# Designing a minibinder against probable endonuclease 4

The target is probable endonuclease 4 from *Heliobacterium modesticaldum*; the sequence used may be one domain of it.

Target: MYLGAHLSISKGFESAVREALSIGATTFQFFTRNPRGGAAKALDPDDIARSIWLREEHGFGPLVAHAPYTINLAAPKEETWAFAKMTLAADIVRMATAQVPYMVVHPGSHVGQGIEAGIERITQALNEILRPDQGVMVLLEGMSGAGTEVGGRFEELRAIIDGLQVPEVVGVNLDSCHLFGAGYDVKSDFAAVLDAFDRIIGLERLKAMHINDSQQPLGSHKDRHALLGQGLIGSDALAALLNHPALVGLPLNLETPGEIADYRREIAWMRSALKQ

Starting design, a 94-residue minibinder: MTKEELLKIFKEMQEESGSFDGVEIEGEDFKVTFFIEDGEVKMKINAGFNPDIVAYALWEVKKLLNRKGYDSDTVYEVFDVIIELFFKYRKENQ

The predicted pose of the binder on its target:
Amino acid sequence: MYLGAHLSISKGFESAVREALSIGATTFQFFTRNPRGGAAKALDPDDIARSIWLREEHGFGPLVAHAPYTINLAAPKEETWAFAKMTLAADIVRMATAQVPYMVVHPGSHVGQGIEAGIERITQALNEILRPDQGVMVLLEGMSGAGTEVGGRFEELRAIIDGLQVPEVVGVNLDSCHLFGAGYDVKSDFAAVLDAFDRIIGLERLKAMHINDSQQPLGSHKDRHALLGQGLIGSDALAALLNHPALVGLPLNLETPGEIADYRREIAWMRSALKQ
Amino acid sequence: MTKEELLKIFKEMQEESGSFDGVEIEGEDFKVTFFIEDGEVKMKINAGFNPDIVAYALWEVKKLLNRKGYDSDTVYEVFDVIIELFFKYRKENQ
Repeated sequence: MYLGAHLSISKGFESAVREALSIGATTFQFFTRNPRGGAAKALDPDDIARSIWLREEHGFGPLVAHAPYTINLAAPKEETWAFAKMTLAADIVRMATAQVPYMVVHPGSHVGQGIEAGIERITQALNEILRPDQGVMVLLEGMSGAGTEVGGRFEELRAIIDGLQVPEVVGVNLDSCHLFGAGYDVKSDFAAVLDAFDRIIGLERLKAMHINDSQQPLGSHKDRHALLGQGLIGSDALAALLNHPALVGLPLNLETPGEIADYRREIAWMRSALKQ
Repeated sequence: MTKEELLKIFKEMQEESGSFDGVEIEGEDFKVTFFIEDGEVKMKINAGFNPDIVAYALWEVKKLLNRKGYDSDTVYEVFDVIIELFFKYRKENQ
């Protein structure tokens, strides 16, 4: 079990690994682009090498990149869609260079075209981008189903995967808050939620998960994260979720609100909740 | 989304950002401003076209829209406007 949080790589990968160590993490997630307003810096091979060496020394699991949530692979406008394709394709190459095995991407929003049109648009975009030898697995994220989001139901993710020419480089990332918002009752019976996931998509595609509590109730179709134990899912249900056998060996990352000290406390709590 | 709704959204973002010049987004080595002129949203920037600047501008705009409580569909419609302005700028400055 690899526990971590969303950290910044604005100071490089080695610096992010040292920050992860300071909070008791053995993985982390990060945005592929600088969220503080600089151009994405050229990847430094020495920084990457030092990061890998340090991670190996401390028993890290796989790192998880996150594509910018500002792209829309379902975008109806050609310029917006072209921007999304260009950005994701470039990030796949950059993450392969950085030896990061997973990149989470939000499937997209259809913006009124309808769910079927959105699925088709996302599938077409991915078929133009994905290559079997790319070295990075793209993880479609399960969404809360807010507005016109695609991916609020497992069947929608299945439909995207069914249309892919190279499905072998695509997996799934789930988010406990998104599942709850989408109407999957992770509070009452996470095992039943994963049984449905296995039936529709297959557990072999589950490669990573976000661990968040929710400010919004079951089925709200809202995406408001809470600190673990301070939301409507609650610490007992999150502890049961963390102990599900399907999560063994996966990178599990926090996206909870708060500061670095909150991440440290939440990681310590998650570790204490695990049955060894 | 109507033109009036779009202008209202940009005025609200400007209020949230706190600049008289428009919606100012400043990064490490650039500044982009979205402003209203003659009933239209326009853009000025002190850098060339760069997809990383576009990505950052969208990120900052989403934060402003979220603070005002706008839903994700409205966010994506505003993104369409911003991306169009950047591509227009690219075409005009080639």

Every structure here is a computer model, and every change in binding is a model's estimate rather than a laboratory measurement.

## Around Glu149 and Asp223

The first variant carries F35Y/N50D/S72R, and its computed binding goes up, so it replaces the starting design as the template, the best design so far. Residue 35 lies in strand 2 of the binder and has no steady contact with the target as Phe or as Tyr. Residue 50, in a loop, gives up a marginal touch on the target's Ala39. The visible gain is at residue 72 in helix 3. Ser72 only grazes the target's Ala146 and Gly147, whereas Arg72 packs against Glu149 and forms salt bridges with Glu149 and Asp223. A positive side chain plausibly suits this acidic pair, though the three mutations were not separated.

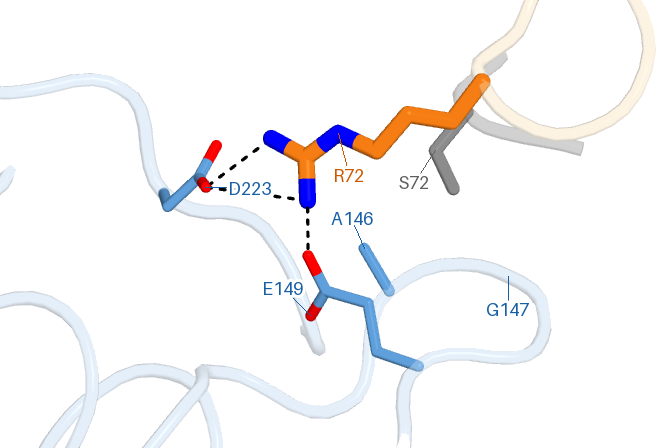
Close-up of S72R, with the old side chain in gray, the new one in orange and the target's Ala146, Gly147, Glu149 and Asp223 in blue. In every panel, a dashed line is a polar contact in that particular model; the description keeps to bonds found in a majority of the models.

## Helices 2 and 3 across the target

The next variant combines F30W/P51A/I83F. Computed binding falls sharply, and the template stays as it was. In the template, Phe30 sits in a loop and lightly touches the target's Gly37, Pro51 in helix 2 rests on Met86, and Ile83 in helix 3 packs on Glu79, Thr80 and Phe83. The model cannot place the variant reliably, so there are no new contacts to compare. Two side chains grow and one shrinks, which may spoil the fit, but the result cannot be pinned on any one of them.

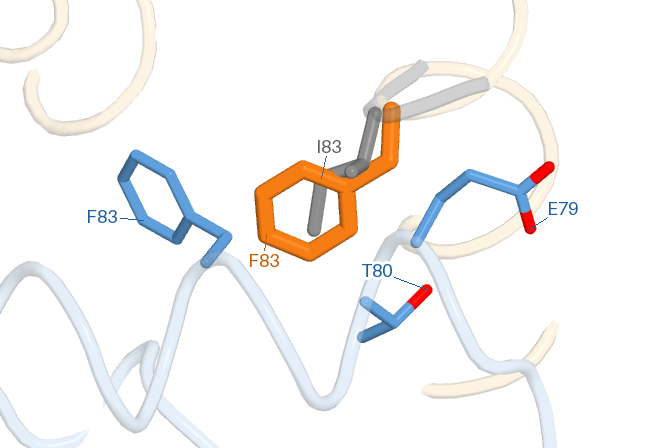
Close-up of I83F, with the target's Glu79, Thr80 and Phe83.

N66D changes a residue in helix 2 from neutral to negative. Computed binding stays about level, and the mutation is not kept. Neither Asn66 nor Asp66 has a steady contact with the target. The one recorded difference is elsewhere: the binder's Trp59 no longer packs on the target's Thr70, a loss that seems to matter little to the prediction.

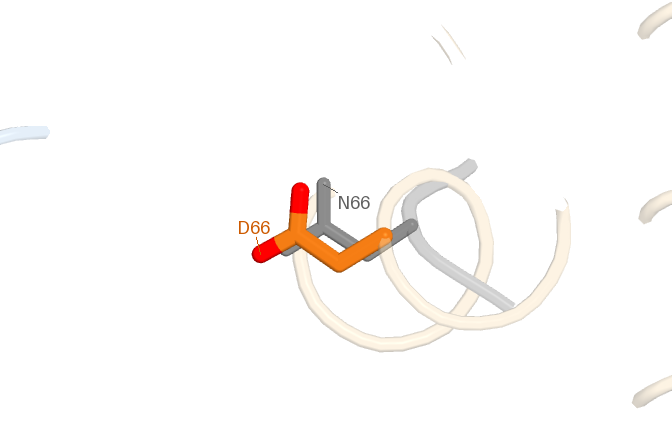
Close-up of N66D, where no target residue is close enough to be drawn.

With D52Q/Y56P/K63R/F79Y, computed binding drops steeply, and the template is unchanged. In helix 2 of the template, Asp52 forms a salt bridge with the target's Arg33, packs on Ala39 and Ala40, and hydrogen-bonds to the backbone of Ala40. Tyr56 covers Pro35, Arg36 and Gly37, while Lys63 has no steady contact. Phe79, in helix 3, packs on Thr70. Again the model gives no dependable placement for the variant. Gln52 lacks the charge for the salt bridge and proline tends to disrupt helices, so either could contribute, but the four mutations were only tried together.

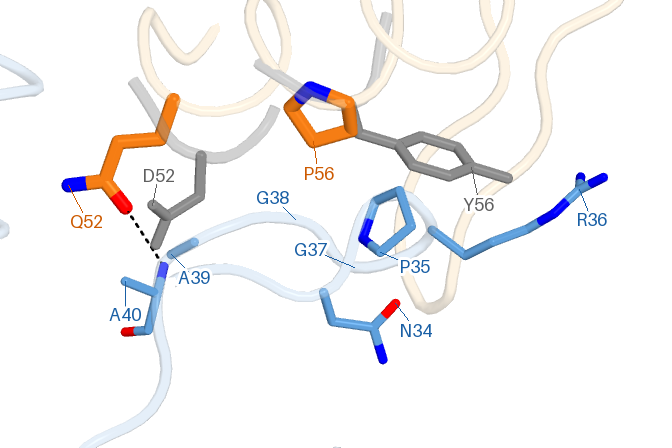
Close-up of D52Q and Y56P, with the target's Asn34, Pro35, Arg36, Gly37, Gly38, Ala39 and Ala40.

A55V/F79Y/D80S brings computed binding up and becomes the new template. Ala55, in helix 2, has only a slight contact with the target's Phe83; Val55 packs on both Pro68 and Phe83. In helix 3, Tyr79 keeps Phe79's packing on Thr70, and Ser80 keeps the hydrogen bond to the target's Thr80 but loses Asp80's packing on Lys77. Elsewhere, Asp73 gains contacts with Gly147 and Thr148 and Glu77 gains one with Val111, while Leu58 lets go of Phe83 and Ile83 of Glu79. The larger, nonpolar Val55 probably suits its nonpolar neighbors, but its share of the gain is not isolated.

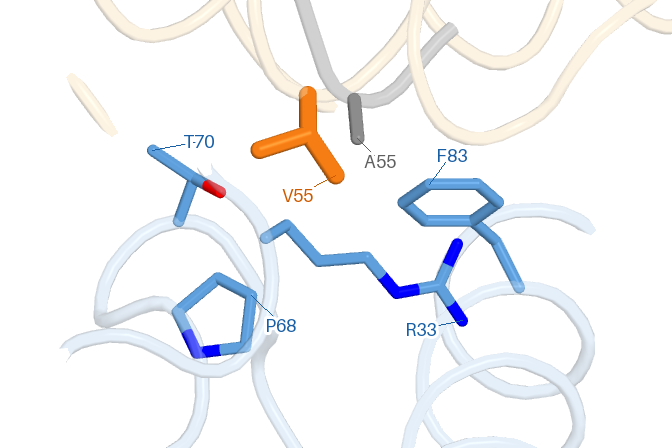
Close-up of A55V, with the target's Arg33, Pro68, Thr70 and Phe83.

## Trp59 and the loop by Gly37

W59D swaps a large aromatic residue in helix 2 for a small acidic one. Computed binding barely moves, and Trp59 stays in the template. This is surprising from the contacts alone: Trp59 packs on the target's Phe31, Arg33, Asn34, Pro35, Tyr69 and Thr70, while Asp59 only brushes Tyr69 and Thr70. The broad contact seems to be worth little in the prediction, and the contacts do not show why.

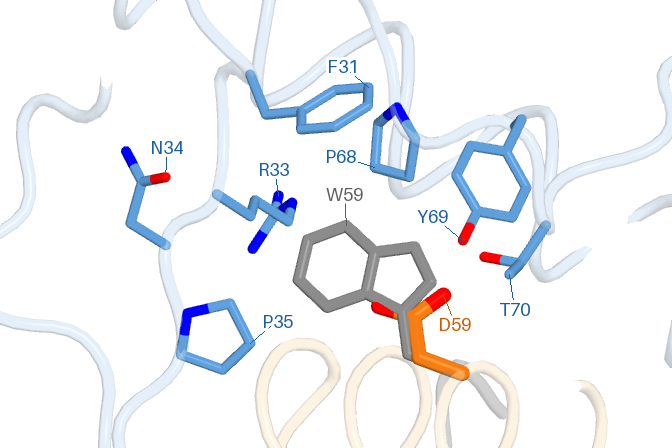
Close-up of W59D, with the target's Phe31, Arg33, Asn34, Pro35, Pro68, Tyr69 and Thr70.

E28Q removes a negative charge from a binder loop. Computed binding is again about the same, and the mutation is not carried forward. Glu28 packs on the target's Gly37; Gln28 does too and adds Gly38, while Asp73 loses its packing on Gly147. Glu28 has no salt bridge to lose, which may be why neutralizing it costs so little.

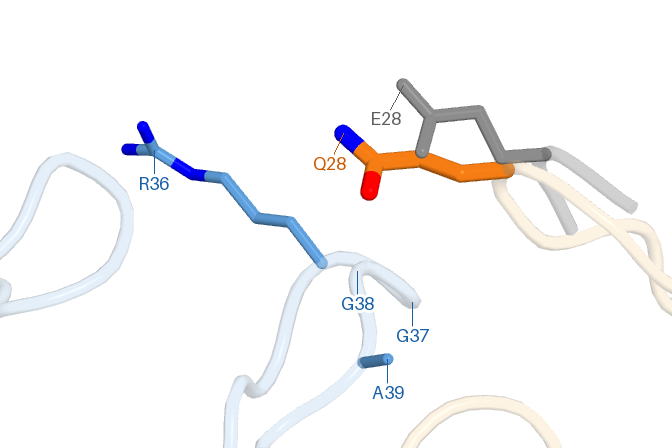
Close-up of E28Q, with the target's Arg36, Gly37, Gly38 and Ala39.

F30S, in the same loop, sends computed binding down, so Phe30 remains. The aromatic residue packs on the target's Gly37, but Ser30 has no steady contact there. The hydrogen bond between the binder's Ser80 and the target's Thr80 also disappears. A small polar side chain probably cannot replace the surface that Phe30 offers.

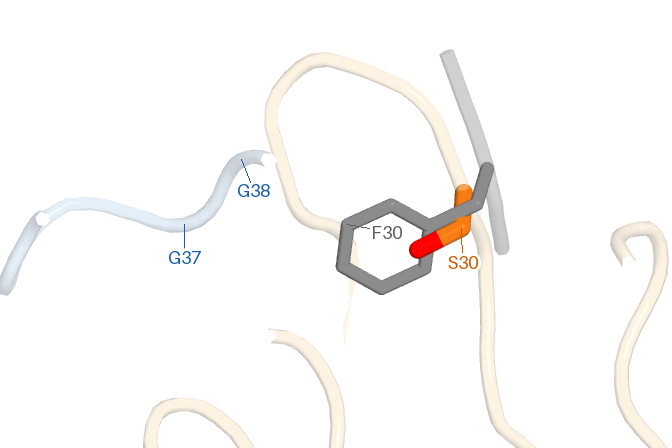
Close-up of F30S, with the target's Gly37 and Gly38.

## Asn66, the end of helix 3 and strand 2

N66D is now tried on the template that includes Val55, Tyr79 and Ser80. This time computed binding goes up, and Asp66 is carried forward. The residue still has no steady contact with the target in either form, and no other contact changes. The contacts therefore explain neither the gain nor why the same mutation made no real difference on the earlier template.

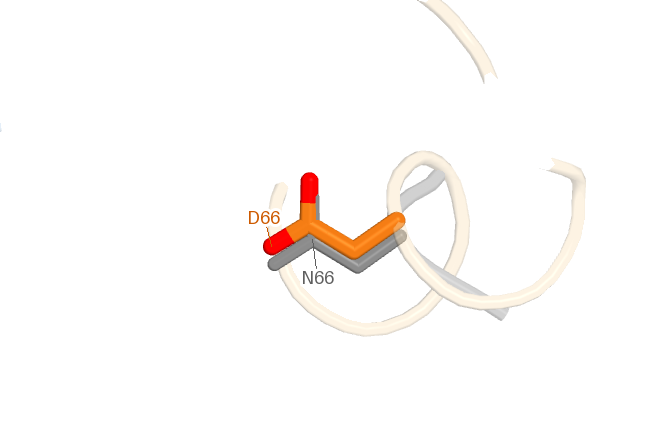
Close-up of N66D on the newer template, where no target residue is close enough to be drawn.

F87W enlarges an aromatic residue near the end of helix 3. Computed binding goes down, and Phe87 is retained. Phe87 packs on the target's Glu79 and Phe83. Trp87 keeps both contacts, adds packing on Met86 and hydrogen-bonds to the backbone of Glu79. On contacts alone this looks like an improvement, so the list does not explain the drop; the bulkier side chain may simply fit less well.

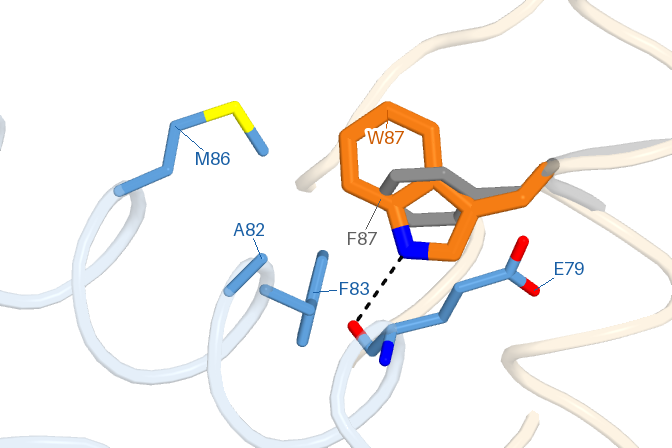
Close-up of F87W, with the target's Glu79, Ala82, Phe83 and Met86.

V32A trims a side chain in strand 2. Computed binding rises, and Ala32 joins the template. Neither residue has a steady contact with the target. Asp50 does gain packing on the target's Ala39, but that small change is not enough to account for the result.

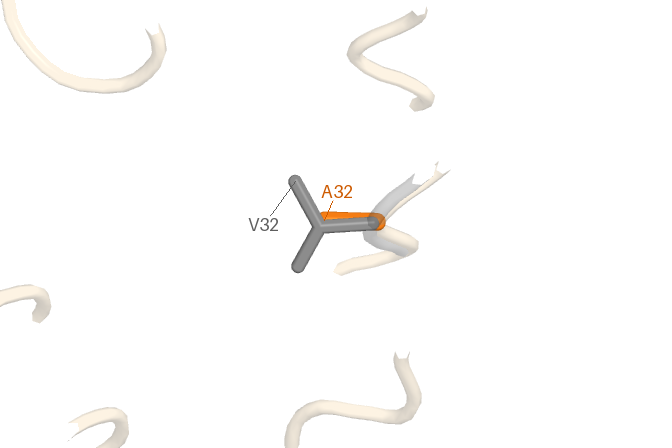
Close-up of V32A, where no target residue is close enough to be drawn.

## Tyr79 and its neighbors

D50L/V54L/Y79L puts leucine at three contact positions. Computed binding falls a long way, and the template is kept. There, Asp50 in the loop packs on the target's Ala39, Val54 in helix 2 on Phe83, and Tyr79 in helix 3 on Thr70. The variant has no trustworthy placement. Leucine removes the charge at 50 and the aromatic ring at 79, and either loss might hurt, but this combination cannot say which matters.

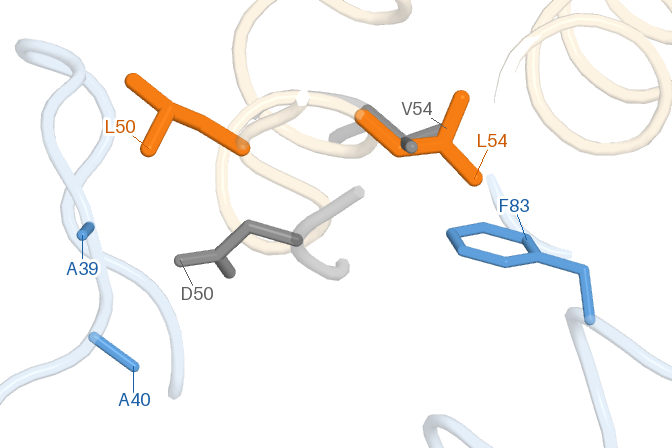
Close-up of V54L and D50L, with the variant laid onto the earlier design's pose and the target's Ala39, Ala40 and Phe83.

Y79K changes residue 79 alone. Computed binding again falls sharply, and Tyr79 stays. Lys79 still packs on the target's Thr70, so the damage is not a simple loss of that contact. Around it, Arg72 gains Ala146, while Asp50 loses Ala39 and Asp73 loses Gly147. The binder's Glu84 also no longer sits close to the target's like-charged Glu79. A likely reason for the drop is that a charged, flexible chain is a poor stand-in for an aromatic ring here.

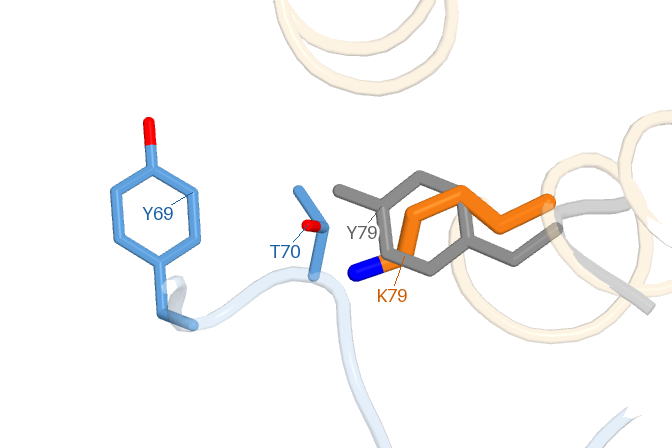
Close-up of Y79K, with the target's Tyr69 and Thr70.

## From strand 1 to Trp59 and Tyr72

E26I/V75Q/Y89H/R90L changes one residue in strand 1 and three in helix 3. Computed binding goes up, and all four mutations enter the template. None of these positions has a steady contact with the target before or after. The only recorded gain is Pro51 packing on the target's Phe83, which does not show how the four mutations help or which of them matter.

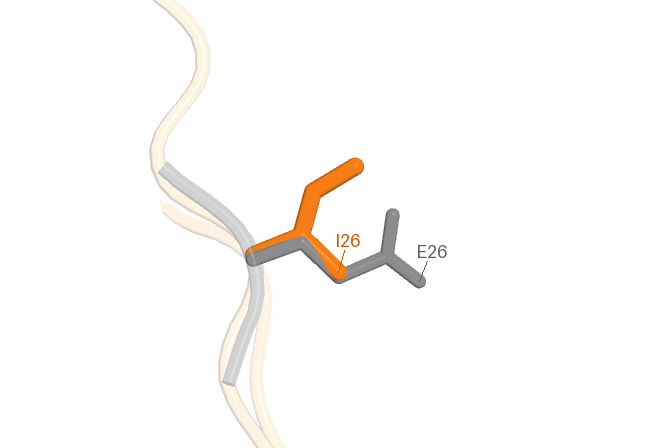
Close-up of E26I, where no target residue is close enough to be drawn.

F20E/W59D/R72Y/E84A also raises computed binding, and it becomes the template. Residue 20, in a loop, stays clear of the target. Asp59 gives up Trp59's wide packing and only skims Thr70, while neighboring Lys62 gains packing on Thr70. At 72, Arg's salt bridges with Glu149 and Asp223 give way to Tyr's packing on Ala146 and Asp223 and a hydrogen bond to Asp223. Ala84 loses Glu84's salt bridge with Lys77, but also its closeness to the like-charged Glu79. Asp52 loses its hydrogen bond to the backbone of Ala40. Easing that repulsion may help, but the four mutations were not tested apart.

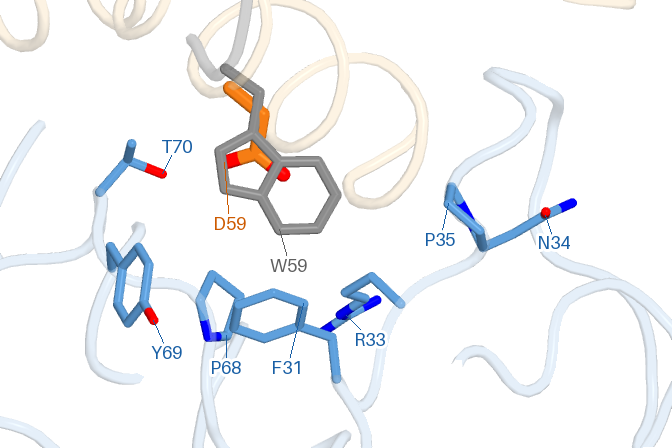
Close-up of W59D, with the target's Phe31, Arg33, Asn34, Pro35, Pro68, Tyr69 and Thr70.

This variant is the best of the run, with computed binding far above that of the starting design and a confidently modelled interface.

Final design: MTKEELLKIFKEMQEESGSEDGVEIIGEDFKATFYIEDGEVKMKINAGFDPDIVVYALDEVKKLLDRKGYDYDTQYEVYSVIIALFFKHLKENQ

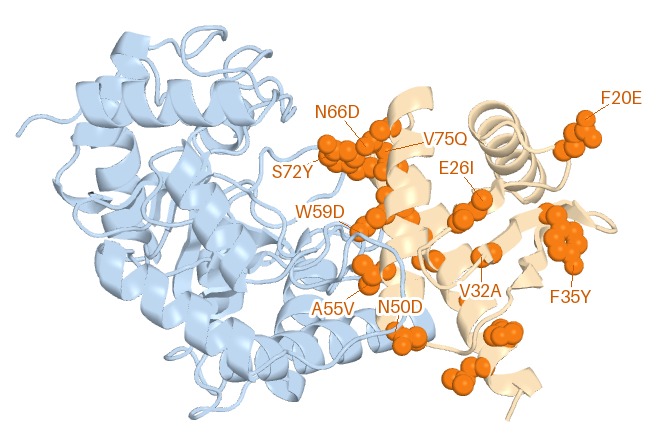
The whole final complex, with the target in pale blue, the binder in pale orange and the side chains that differ from the start shown as orange spheres.

## What this target wants from a binder

The predictions favor an aromatic side chain at 79, against the target's Thr70. Phe and Tyr both appear in strong templates, Lys alone is very costly, and Leu appears only in a combination that fails. Phe is also the best choice tried at 30, by Gly37, where Ser is worse and Trp was tested only in a failed combination. At 87, Phe does better than the larger Trp.

Around the target's Phe83, modest nonpolar side chains look suitable: Val at 54 and 55, and Ile at 83. The evidence is softer here, because these positions changed only alongside others.

Polar contacts frame this core. Asp52 pairs with the target's Arg33, and Asp73, never varied, hydrogen-bonds to Thr148. Near Asp223, both Arg72 and Tyr72 occur in variants that improve, so that site seems to accept either a positive charge or an aromatic residue that can hydrogen-bond. Tyr56, covering Pro35 to Gly37, is worth keeping, since its replacement by proline was part of a steep drop.

Not every contact carries equal weight. Position 59 tolerates Asp in place of Trp, and position 28 accepts Gln for Glu with little change. Conversely, V32A and the later N66D help without touching the target, for reasons the contacts do not reveal. The predictions advise against putting Lys at 79, shrinking Phe30 or enlarging Phe87, and they give reason for caution about changing several contact residues at once.